# What a minibinder needs at the RadA surface: a walk along the interface

The target is DNA repair protein RadA from Rikenellaceae bacterium, possibly just one domain of it. RadA proteins help process recombination intermediates during DNA repair. The binder is a 64-residue minibinder. The structures and binding outcomes here are all computed predictions; none is a laboratory measurement.

Target sequence: MTDPACDLAIVVAILSSNFDLSVSPSYCFAGEVGLSGEIRPVSQIERRVAEAEKLGFSTIFISKYNKPFSNGKKSKIKIIELSDIPSLVRNLFQQ
Starting design: MIKKITREELQELLEDEEPIIELVAESMEKNGYHVDDEFFKNQKKKFKELFIKAVLAFFELREQ

Modelled complex:
Amino acid sequence: MTDPACDLAIVVAILSSNFDLSVSPSYCFAGEVGLSGEIRPVSQIERRVAEAEKLGFSTIFISKYNKPFSNGKKSKIKIIELSDIPSLVRNLFQQ
Amino acid sequence: MIKKITREELQELLEDEEPIIELVAESMEKNGYHVDDEFFKNQKKKFKELFIKAVLAFFELREQ
Repeated sequence: MTDPACDLAIVVAILSSNFDLSVSPSYCFAGEVGLSGEIRPVSQIERRVAEAEKLGFSTIFISKYNKPFSNGKKSKIKIIELSDIPSLVRNLFQQ
Repeated sequence: MIKKITREELQELLEDEEPIIELVAESMEKNGYHVDDEFFKNQKKKFKELFIKAVLAFFELREQ
């Protein structure tokens, strides 16, 4: 595994398996997780969002700190921006 | 899929972190990822830290 954007998906897998959390298969995650638990921006975020939409995901979870990008053309995918692991947990467990 | 890690189990893992990598691997396989030794090469410390951060964040939410 060589893509740091997979970090966020790994955290979700841990939460799902260890705390009886049902995570929608239509959710996609792209973010690097730092030493203090912050969710860092990843390269090519605009392309990653477009690919997730093309593949049929309903929602993508990304860092709040990615560079601004345009997805204003009738984008159907919901984008959820997260700052850190606690905010991820709140989103997944309190929705 | 009812099994939940407990605070007692977390305490045991903090004292002996060897099992954490196996738990991470099991978690990923349950979520559809195939993992092997190459996946973890040079990244075991990172994955142990991700596991601990995720579990602690869950416990902190439950205390709210």

## How the starting design sits

The binder meets the target with three parts: its first few residues, its second helix and its long third helix. The N-terminal loop lies by target Asn18, Phe19 and Asp20, where Ile5 forms a backbone-to-backbone hydrogen bond with Asn18. On the second helix, Ser27, Met28 and Asn31 face the target helix that carries Ala13, Ile14 and Ser17.

The third helix does most of the work. Its first half, with Phe39, Lys46, Phe47 and Leu50, covers the target from Met1 to Val11, plus Val33. Its second half, with Phe51, Lys53, Ala54, Ala57, Phe58 and Leu61, runs over Ile14 and Leu15, the Leu35 loop, and the helix holding Ile85, Val89 and Phe93.

In what follows, a mutant that is predicted to improve on the parent sequence becomes the new parent, and all its substitutions are kept.

## The N-terminal loop and the Asp7 contact

The first mutant is p.Ile2Arg/p.Ile5Gln. In the parent sequence, Ile2 rests against target Asp20, while Ile5 covers Asn18 and Phe19 and makes the backbone bond to Asn18. This mutant is far less likely to bind, by the model. No reliable placement emerges, so there are no new contacts to read. A likely reason is that a charged and a polar side chain replace two oily ones near Phe19, but the two effects can't be separated.

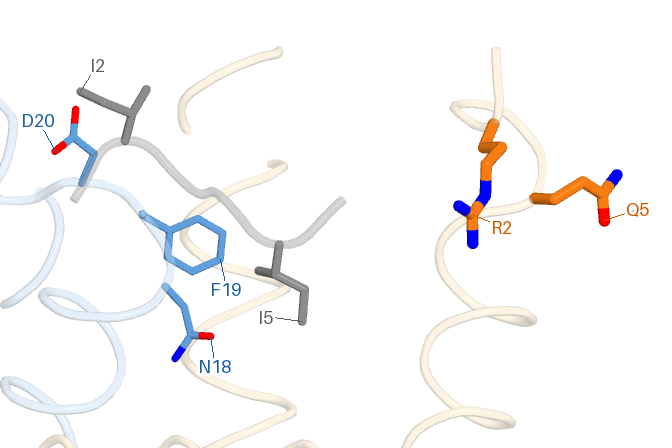
Close-up of p.Ile2Arg/p.Ile5Gln laid onto the earlier design's pose, with the old side chains gray, the new ones orange, and target Asn18, Phe19 and Asp20 blue. Each close-up shows one of several predicted models, with close polar atoms joined by dashes; the discussion ignores those that don't recur across predictions.

Next comes p.Lys30Arg/p.Lys46Ile. Lys30, on the second helix, only comes near target Ser17; Lys46, on the third, forms a salt bridge with Asp7. The mutant is expected to be a much weaker binder than the parent sequence, and its position on the target is left unresolved. Isoleucine has no charge to offer Asp7, whereas Lys30Arg keeps its charge, so position 46 is the likelier source of trouble. That remains an inference.

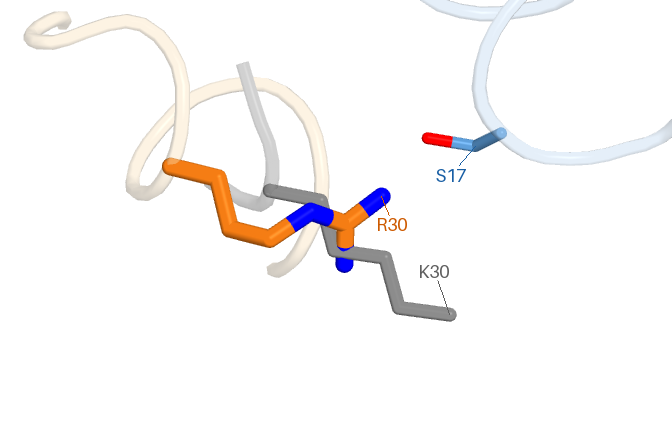
Close-up of p.Lys30Arg laid onto the earlier design's pose, with target Ser17 drawn.

## The long helix from position 46 to 61

The mutant p.Phe51Leu/p.Leu61Asn changes two oily contacts. Phe51 sits on target Ile14, and Leu61, near the end of the helix, covers Val89, Arg90 and Phe93. It is predicted to bind far more weakly than the parent sequence, and the model can't place it with any certainty. Asparagine is polar and probably a poor partner for Val89 and Phe93. Phe51Leu may contribute too, since it gives up an aromatic ring.

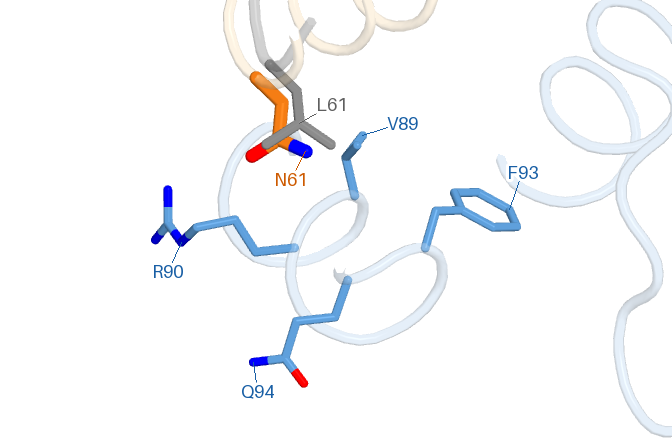
Close-up of p.Leu61Asn, with target Val89, Arg90, Phe93 and Gln94 drawn.

In p.Lys53Val/p.Ala57Met, the parent's Lys53 side chain hydrogen-bonds to the backbone of target Leu35 and lies along Leu35, Ser36 and Gly37. One helical turn later, Ala57 fits against Ile85 and Pro86. The mutant is predicted to bind worse than the parent sequence, and its pose is too uncertain to interpret. The extra bulk of methionine at a spot filled by alanine is one plausible cause, though Lys53Val is not ruled out.

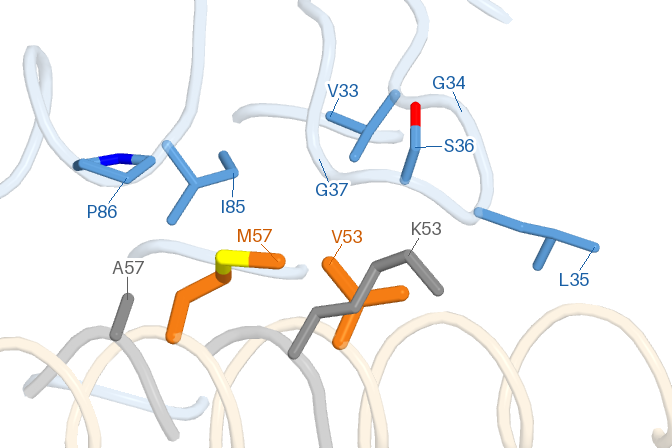
Close-up of p.Lys53Val/p.Ala57Met, with target residues Val33 to Gly37, Ile85 and Pro86 drawn.

Positions 46 and 61 then change together in p.Lys46Arg/p.Leu61Phe. As before, the parent's Lys46 pairs with Asp7, and Leu61 covers Val89, Arg90 and Phe93. This mutant is predicted to bind more tightly than the parent sequence. Arg46 keeps the salt bridge, and Phe61 keeps all three contacts while adding Gln94. Elsewhere, Ala54 gains contact with Ile14, and Ser27 loses a backbone hydrogen bond to Ser17. The larger aromatic ring at 61 probably helps, but the pair was tested as a unit. Both substitutions carry forward.

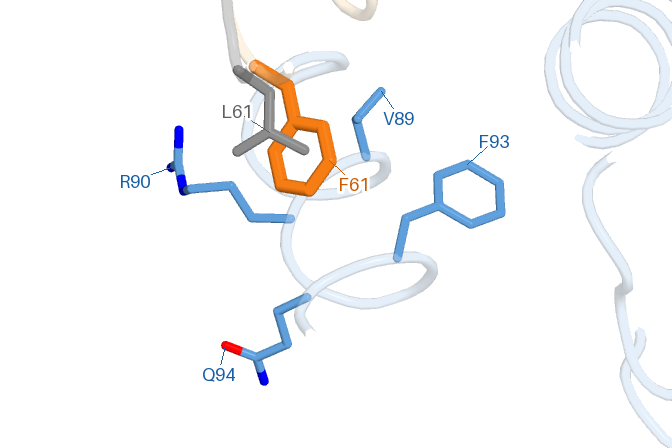
Close-up of p.Leu61Phe, with target Val89, Arg90, Phe93 and Gln94 drawn.

## Ala57 beside Ile85 and Pro86

Now take p.Tyr33Asn/p.Ala57Val. Tyr33, in the loop after the second helix, comes close to target Ala9 with little real contact; Ala57 still sits on Ile85 and Pro86. By the model, the mutant is far less likely to bind than the parent sequence, and no dependable complex is predicted. Valine is bulkier than alanine and may crowd Ile85 and Pro86, but Tyr33Asn could share the blame.

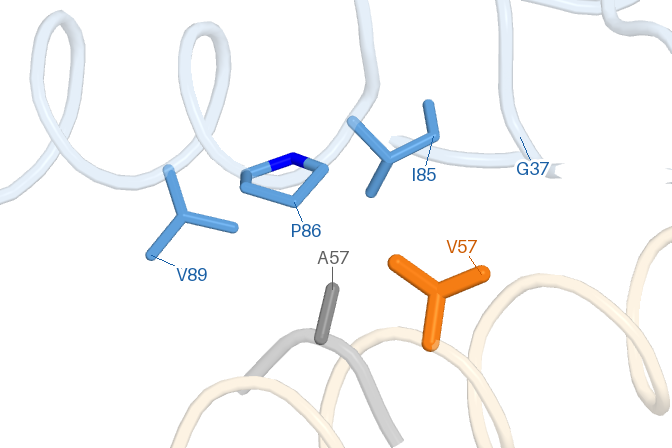
Close-up of p.Ala57Val, with target Gly37, Ile85, Pro86 and Val89 drawn.

The same alanine changes again in p.Ser27Gly/p.Ala57Asn. Here the parent's Ser27 touches target Ile14 and hydrogen-bonds to Asn18, while Ala57 has the contacts just described. The mutant is expected to be a far weaker binder than the parent sequence, with no trustworthy pose to examine. Asparagine is both larger and more polar than alanine, which probably suits Ile85 and Pro86 badly. The role of Ser27Gly can't be separated out.

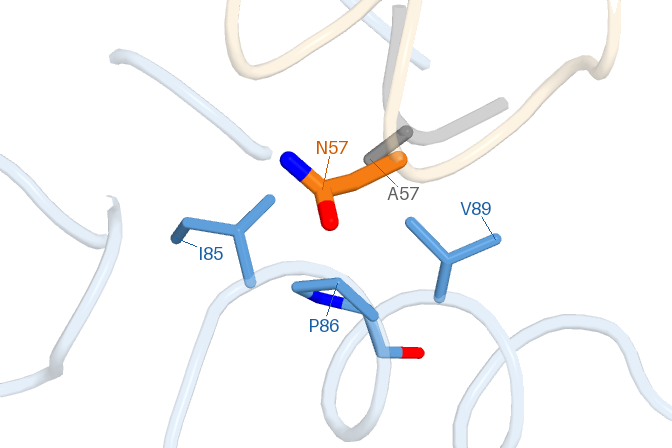
Close-up of p.Ala57Asn laid onto the earlier design's pose, with target Ile85, Pro86 and Val89 drawn.

## Ala54 and its aromatic neighbors

One turn back on the same helix, p.Ala54Asn/p.Phe58Ile alters a small residue and a large one. Ala54 lies on target Ile14 and Leu15; Phe58 reaches Leu15, Phe19, Leu21 and Phe93. This mutant is predicted to bind far worse than the parent sequence, and the model does not commit to a binding position. A polar side chain facing Ile14 and Leu15 is a reasonable suspect, although Phe58Ile changes the same oily area.

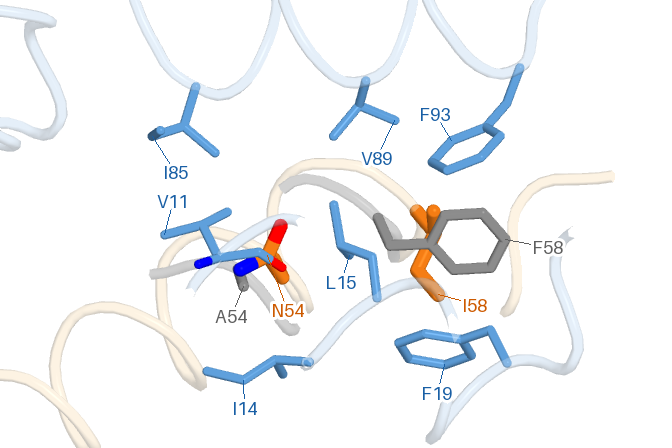
Close-up of p.Ala54Asn/p.Phe58Ile laid onto the earlier design's pose, with target Val11, Ile14, Leu15, Phe19, Ile85, Val89 and Phe93 drawn.

An oily replacement at 54 appears in p.Ala54Met/p.Phe61Met. The parent's Ala54 has the same two partners, and Phe61 spans Val89, Arg90, Phe93 and Gln94. The mutant is predicted to bind much more weakly than the parent sequence, again without a usable pose. Methionine is oily, so polarity is not the issue here; its size at position 54 may be. Losing the ring at 61 is an alternative that this pair can't exclude.

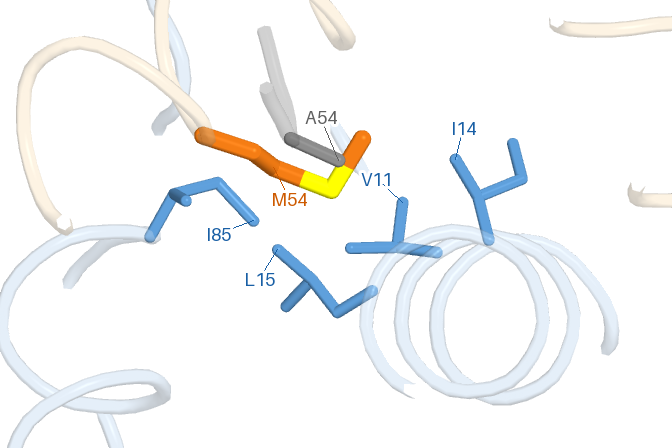
Close-up of p.Ala54Met, with target Val11, Ile14, Leu15 and Ile85 drawn.

## The binder's first residues and the Val33 to Leu35 edge

The mutant p.Met1Ser/p.Glu49Arg changes two residues with little to do in the parent sequence: Met1 is merely near target Asp20, and Glu49 merely near Leu35. It is more likely to bind than its parent, by the model. Ser1 still makes only slight contact with Asp20. Arg49 hydrogen-bonds through its side chain to the backbone of Val33 and Gly34 and rests on Leu35, while neighboring Lys53 shifts from Leu35 to Ser36. Arginine's length and hydrogen-bonding ability probably matter most, though Met1Ser was not tested alone. Both substitutions are kept.

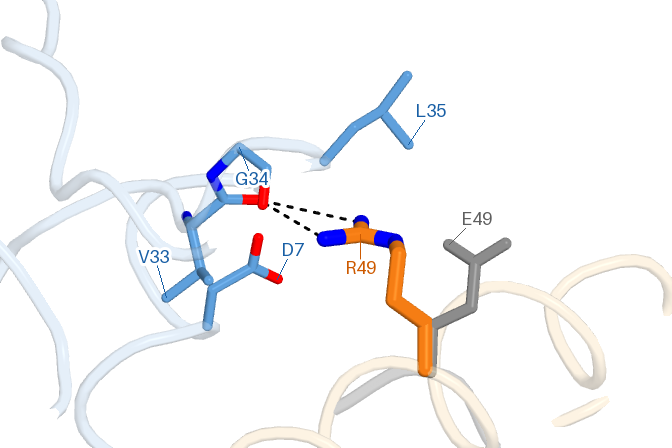
Close-up of p.Glu49Arg, with target Asp7, Val33, Gly34 and Leu35 drawn.

Back in the N-terminal loop, p.Ile2Leu/p.Lys4Asn starts from an Ile2 that is only close to Asp20 and a Lys4 that lies on Phe19. The mutant is expected to be a stronger binder than the parent sequence. Leu2 now forms a backbone-to-backbone hydrogen bond with Asn18 and covers Asn18 and Phe19, whereas Asn4 has no lasting contact. Ala54 loses Val11, and Phe58 loses Leu15 and Leu21. An oily leucine on Phe19 is the likeliest gain, with the role of Lys4Asn unclear. Both changes join the parent sequence.

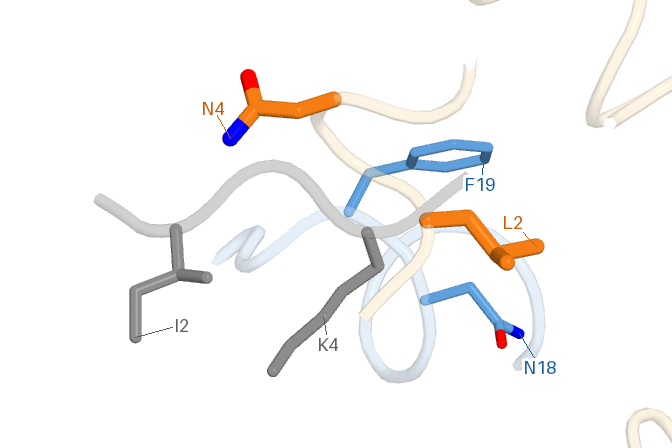
Close-up of p.Ile2Leu/p.Lys4Asn, with the old binder laid onto the new pose and target Asn18 and Phe19 drawn.

## Ser27 on the second helix

In p.Ser27Ala/p.Gln43Asn, the parent's Ser27 touches target Ile14 and hydrogen-bonds to Ser17 and Asn18; Gln43 has no stable target contact. The mutant is predicted to bind worse than the parent sequence. Ala27 moves to Ala13, and Asn43 remains without a partner. Asn31 also loses its hydrogen bond to the backbone of Ala13, and Phe47 its contact with Ile10. Alanine can't replace serine's hydrogen bonds, but whether that loss or Gln43Asn drives the result is open.

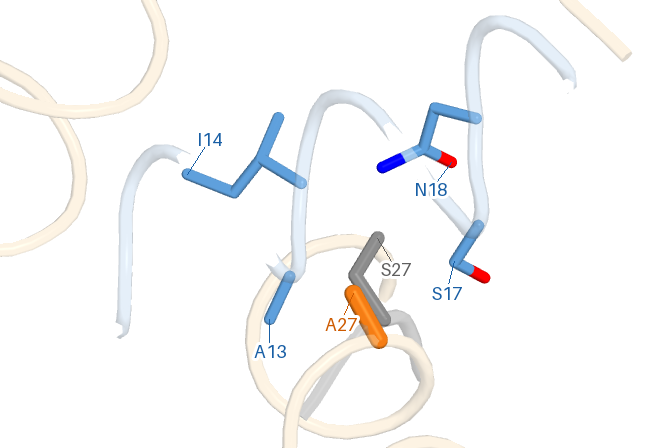
Close-up of p.Ser27Ala, with target Ala13, Ile14, Ser17 and Asn18 drawn.

The same serine change returns in p.Ser27Ala/p.Arg62Met, where Arg62 has no steady contact in the parent sequence. This time the mutant is predicted to bind about as well as its parent, which stays unchanged. Ala27 keeps Ile14 but not the hydrogen bonds, Asn31 again loses its bond to Ala13, and Met62 touches nothing consistently. So losing serine's hydrogen bonds need not be costly, unless Arg62Met compensates. The contacts don't explain why the previous pair fares worse.

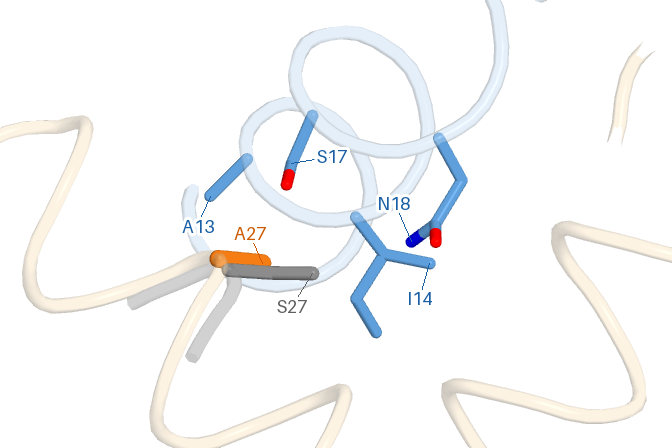
Close-up of p.Ser27Ala in the p.Ser27Ala/p.Arg62Met mutant, with target Ala13, Ile14, Ser17 and Asn18 drawn.

## Phe39, Lys53 and Phe58 along the third helix

Consider p.Phe39Leu/p.Lys53Ile. Phe39 covers target Met1 and Thr2; Lys53 hydrogen-bonds to the backbone of Leu35 and lies on Ser36 and Gly37. The mutant is expected to be neither a stronger nor a weaker binder than the parent sequence, so nothing is carried forward. Leu39 keeps both contacts. Ile53 gives up the hydrogen bond but reaches Val33, Gly37 and Ile85, so oily contact may make up for the lost polar one.

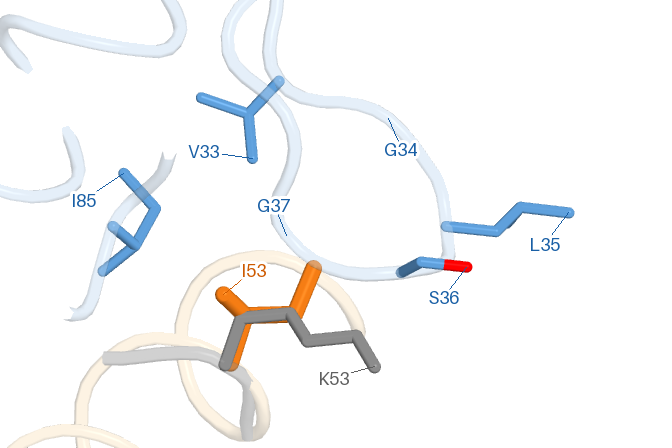
Close-up of p.Lys53Ile, with target residues Val33 to Gly37 and Ile85 drawn.

With p.Ala25Arg/p.Phe58Met, the parent's Ala25 has no stable contact and Phe58 lies on Phe19 and Phe93. The model finds this mutant about as likely to bind as the parent sequence, which again stands. Arg25 finds no partner, but Met58 touches Leu15, Phe19, Val89 and Phe93. Around them, polar contacts of Ser27 and Asn31 rearrange, and Ala54 lets go of Ile14. A flexible, oily methionine apparently can stand in for the ring here.

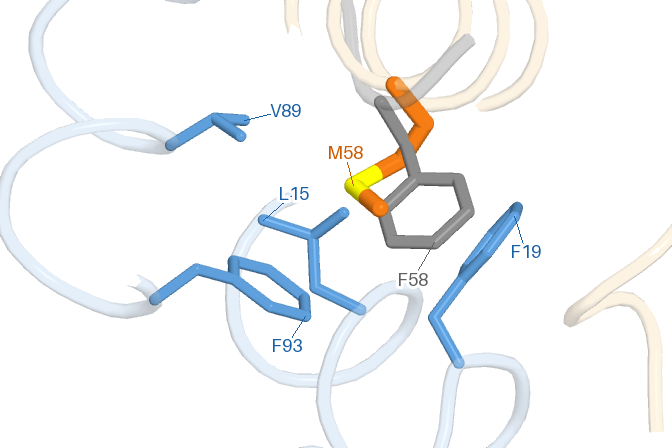
Close-up of p.Phe58Met, with target Leu15, Phe19, Val89 and Phe93 drawn.

## The second helix, its loop and the facing side of the third

In p.Asn31His/p.Phe51Glu, the parent's Asn31 side chain hydrogen-bonds to the backbone of Ala13 and rests on that residue, while Phe51 covers Ile14. The mutant is predicted to bind far more weakly than the parent sequence. His31 has no lasting contact, and Glu51 only comes near Ile14. Ser27 loses Ile14 and its bond to Asn18, and Arg49 leaves Leu35. Putting a negative charge against oily Ile14 is the likeliest problem, though Asn31His may add to it.

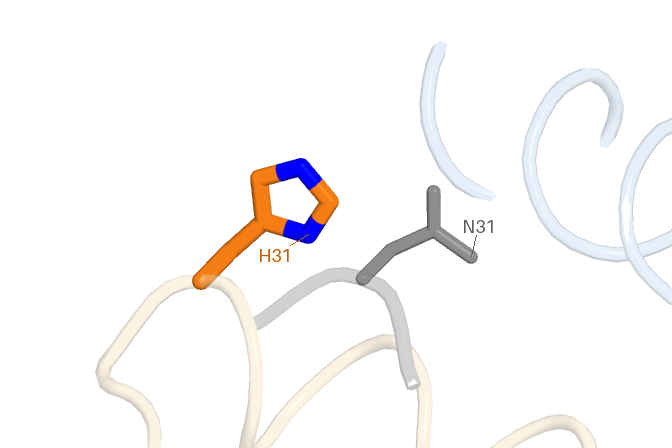
Close-up of p.Asn31His, with the old binder laid onto the new pose and no target residue close enough to be drawn.

The mutant p.Tyr33Phe/p.Lys53Ile revisits two positions. In the parent sequence Tyr33 now lies on target Met1, and Lys53 has its usual bond to Leu35 and contacts with Ser36 and Gly37. Predicted binding is essentially unchanged, and so is the parent. Phe33 keeps Met1 and adds Ala9 and Ile10; Ile53 again turns to Val33, Gly37 and Ile85. Tyrosine's hydroxyl seems dispensable, which fits its lack of a hydrogen bond to the target.

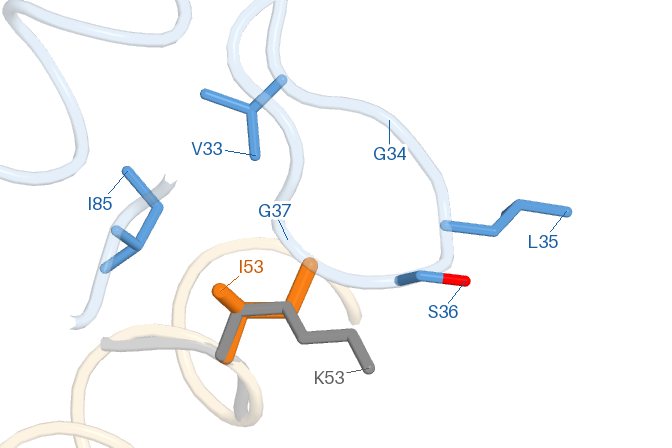
Close-up of p.Lys53Ile in the p.Tyr33Phe/p.Lys53Ile mutant, with target residues Val33 to Gly37 and Ile85 drawn.

Two larger residues are exchanged in p.Arg46Tyr/p.Phe61Trp. Arg46 has a salt bridge with Asp7 and side-chain hydrogen bonds to the backbone of Met1 and Asp3; Phe61 covers Val89, Arg90, Phe93 and Gln94. The mutant is predicted to bind no better and no worse than the parent sequence, which remains in place. Tyr46 hydrogen-bonds to Asp7 and touches Ile10, and Trp61 keeps all but Gln94. Nearby, Met28 and Tyr33 leave Met1, with Tyr33 moving to Ala13. Tyrosine probably works because it can still offer Asp7 a polar partner.

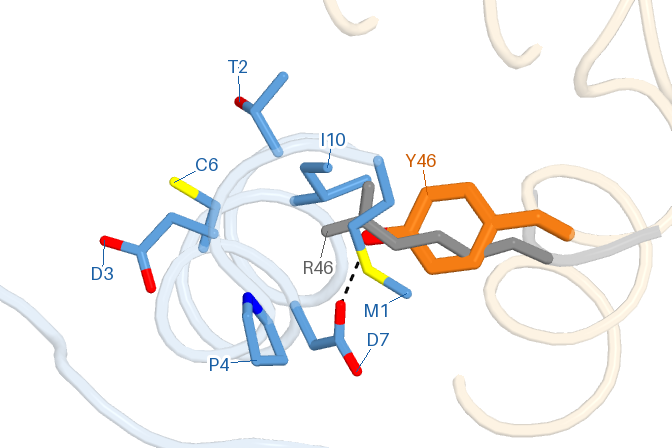
Close-up of p.Arg46Tyr, with target Met1 to Pro4, Cys6, Asp7 and Ile10 drawn.

Finally for this helix, p.Ser27Tyr/p.Phe59Tyr enlarges Ser27, which contacts Ile14 and hydrogen-bonds to Ser17 and Asn18. Phe59 has no steady contact in the parent sequence. The mutant is far less likely to bind than the parent, by the model. Tyr27 only skirts Ile14 and Ser17, and Tyr59 still touches nothing firmly. Asn31 loses Ala13 altogether, although Arg49 gains a salt bridge with Asp7. Tyrosine is probably too bulky for the space serine occupies.

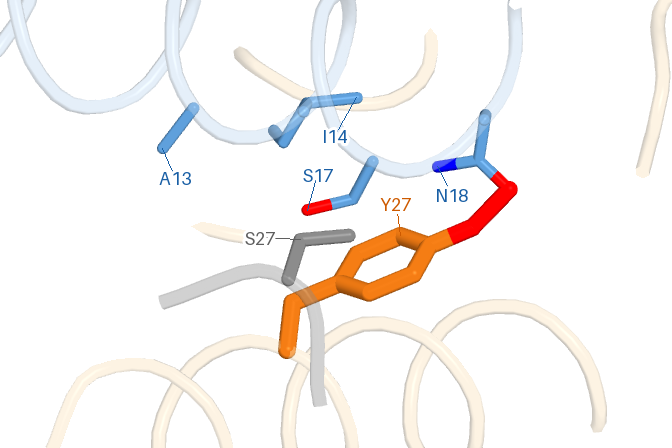
Close-up of p.Ser27Tyr, with target Ala13, Ile14, Ser17 and Asn18 drawn.

## The best design as a whole

The best design is the parent sequence left standing after p.Ile2Leu/p.Lys4Asn. Relative to the start it carries p.Met1Ser, p.Ile2Leu, p.Lys4Asn, p.Lys46Arg, p.Glu49Arg and p.Leu61Phe, and it is predicted to bind far better.

Final design: SLKNITREELQELLEDEEPIIELVAESMEKNGYHVDDEFFKNQKKRFKRLFIKAVLAFFEFREQ

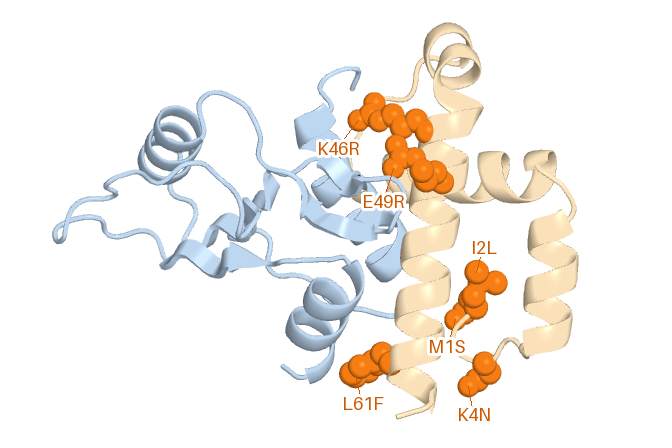
The whole final complex, with the target pale blue, the binder pale orange, and the side chains that differ from the start shown as orange spheres.

## What this target wants from a binder

Along the third helix, the predictions favor large oily side chains at both ends of the Ile14 to Phe93 surface. Position 51 faces Ile14, and both mutants that replace its phenylalanine do far worse, though each has a second change. At 61, phenylalanine or tryptophan looks suitable, and asparagine is a poor bet. Position 58 is more forgiving: methionine holds up.

Between them, keep 54 and 57 small. Every larger residue tried at either position comes with a predicted loss, always alongside another substitution, so this is a consistent pattern rather than an isolated proof.

Opposite Asp7, position 46 needs a side chain that can pair with it: lysine, arginine and tyrosine all do so, while isoleucine appears in a much weaker predicted binder. At 49, arginine is favored for reaching the backbone of Val33 and Gly34. Position 53 accepts lysine or isoleucine.

On the second helix, a small residue at 27 is the safer choice. Alanine may be tolerated, but tyrosine is best avoided. In the N-terminal loop, leucine at 2 is favored for covering Phe19, and the pair that put polar or charged residues at 2 and 5 fares badly.

In short, the predictions favor oily contacts on Ile14, Phe19, Val89 and Phe93, a polar partner for Asp7, and little bulk where the helices come close.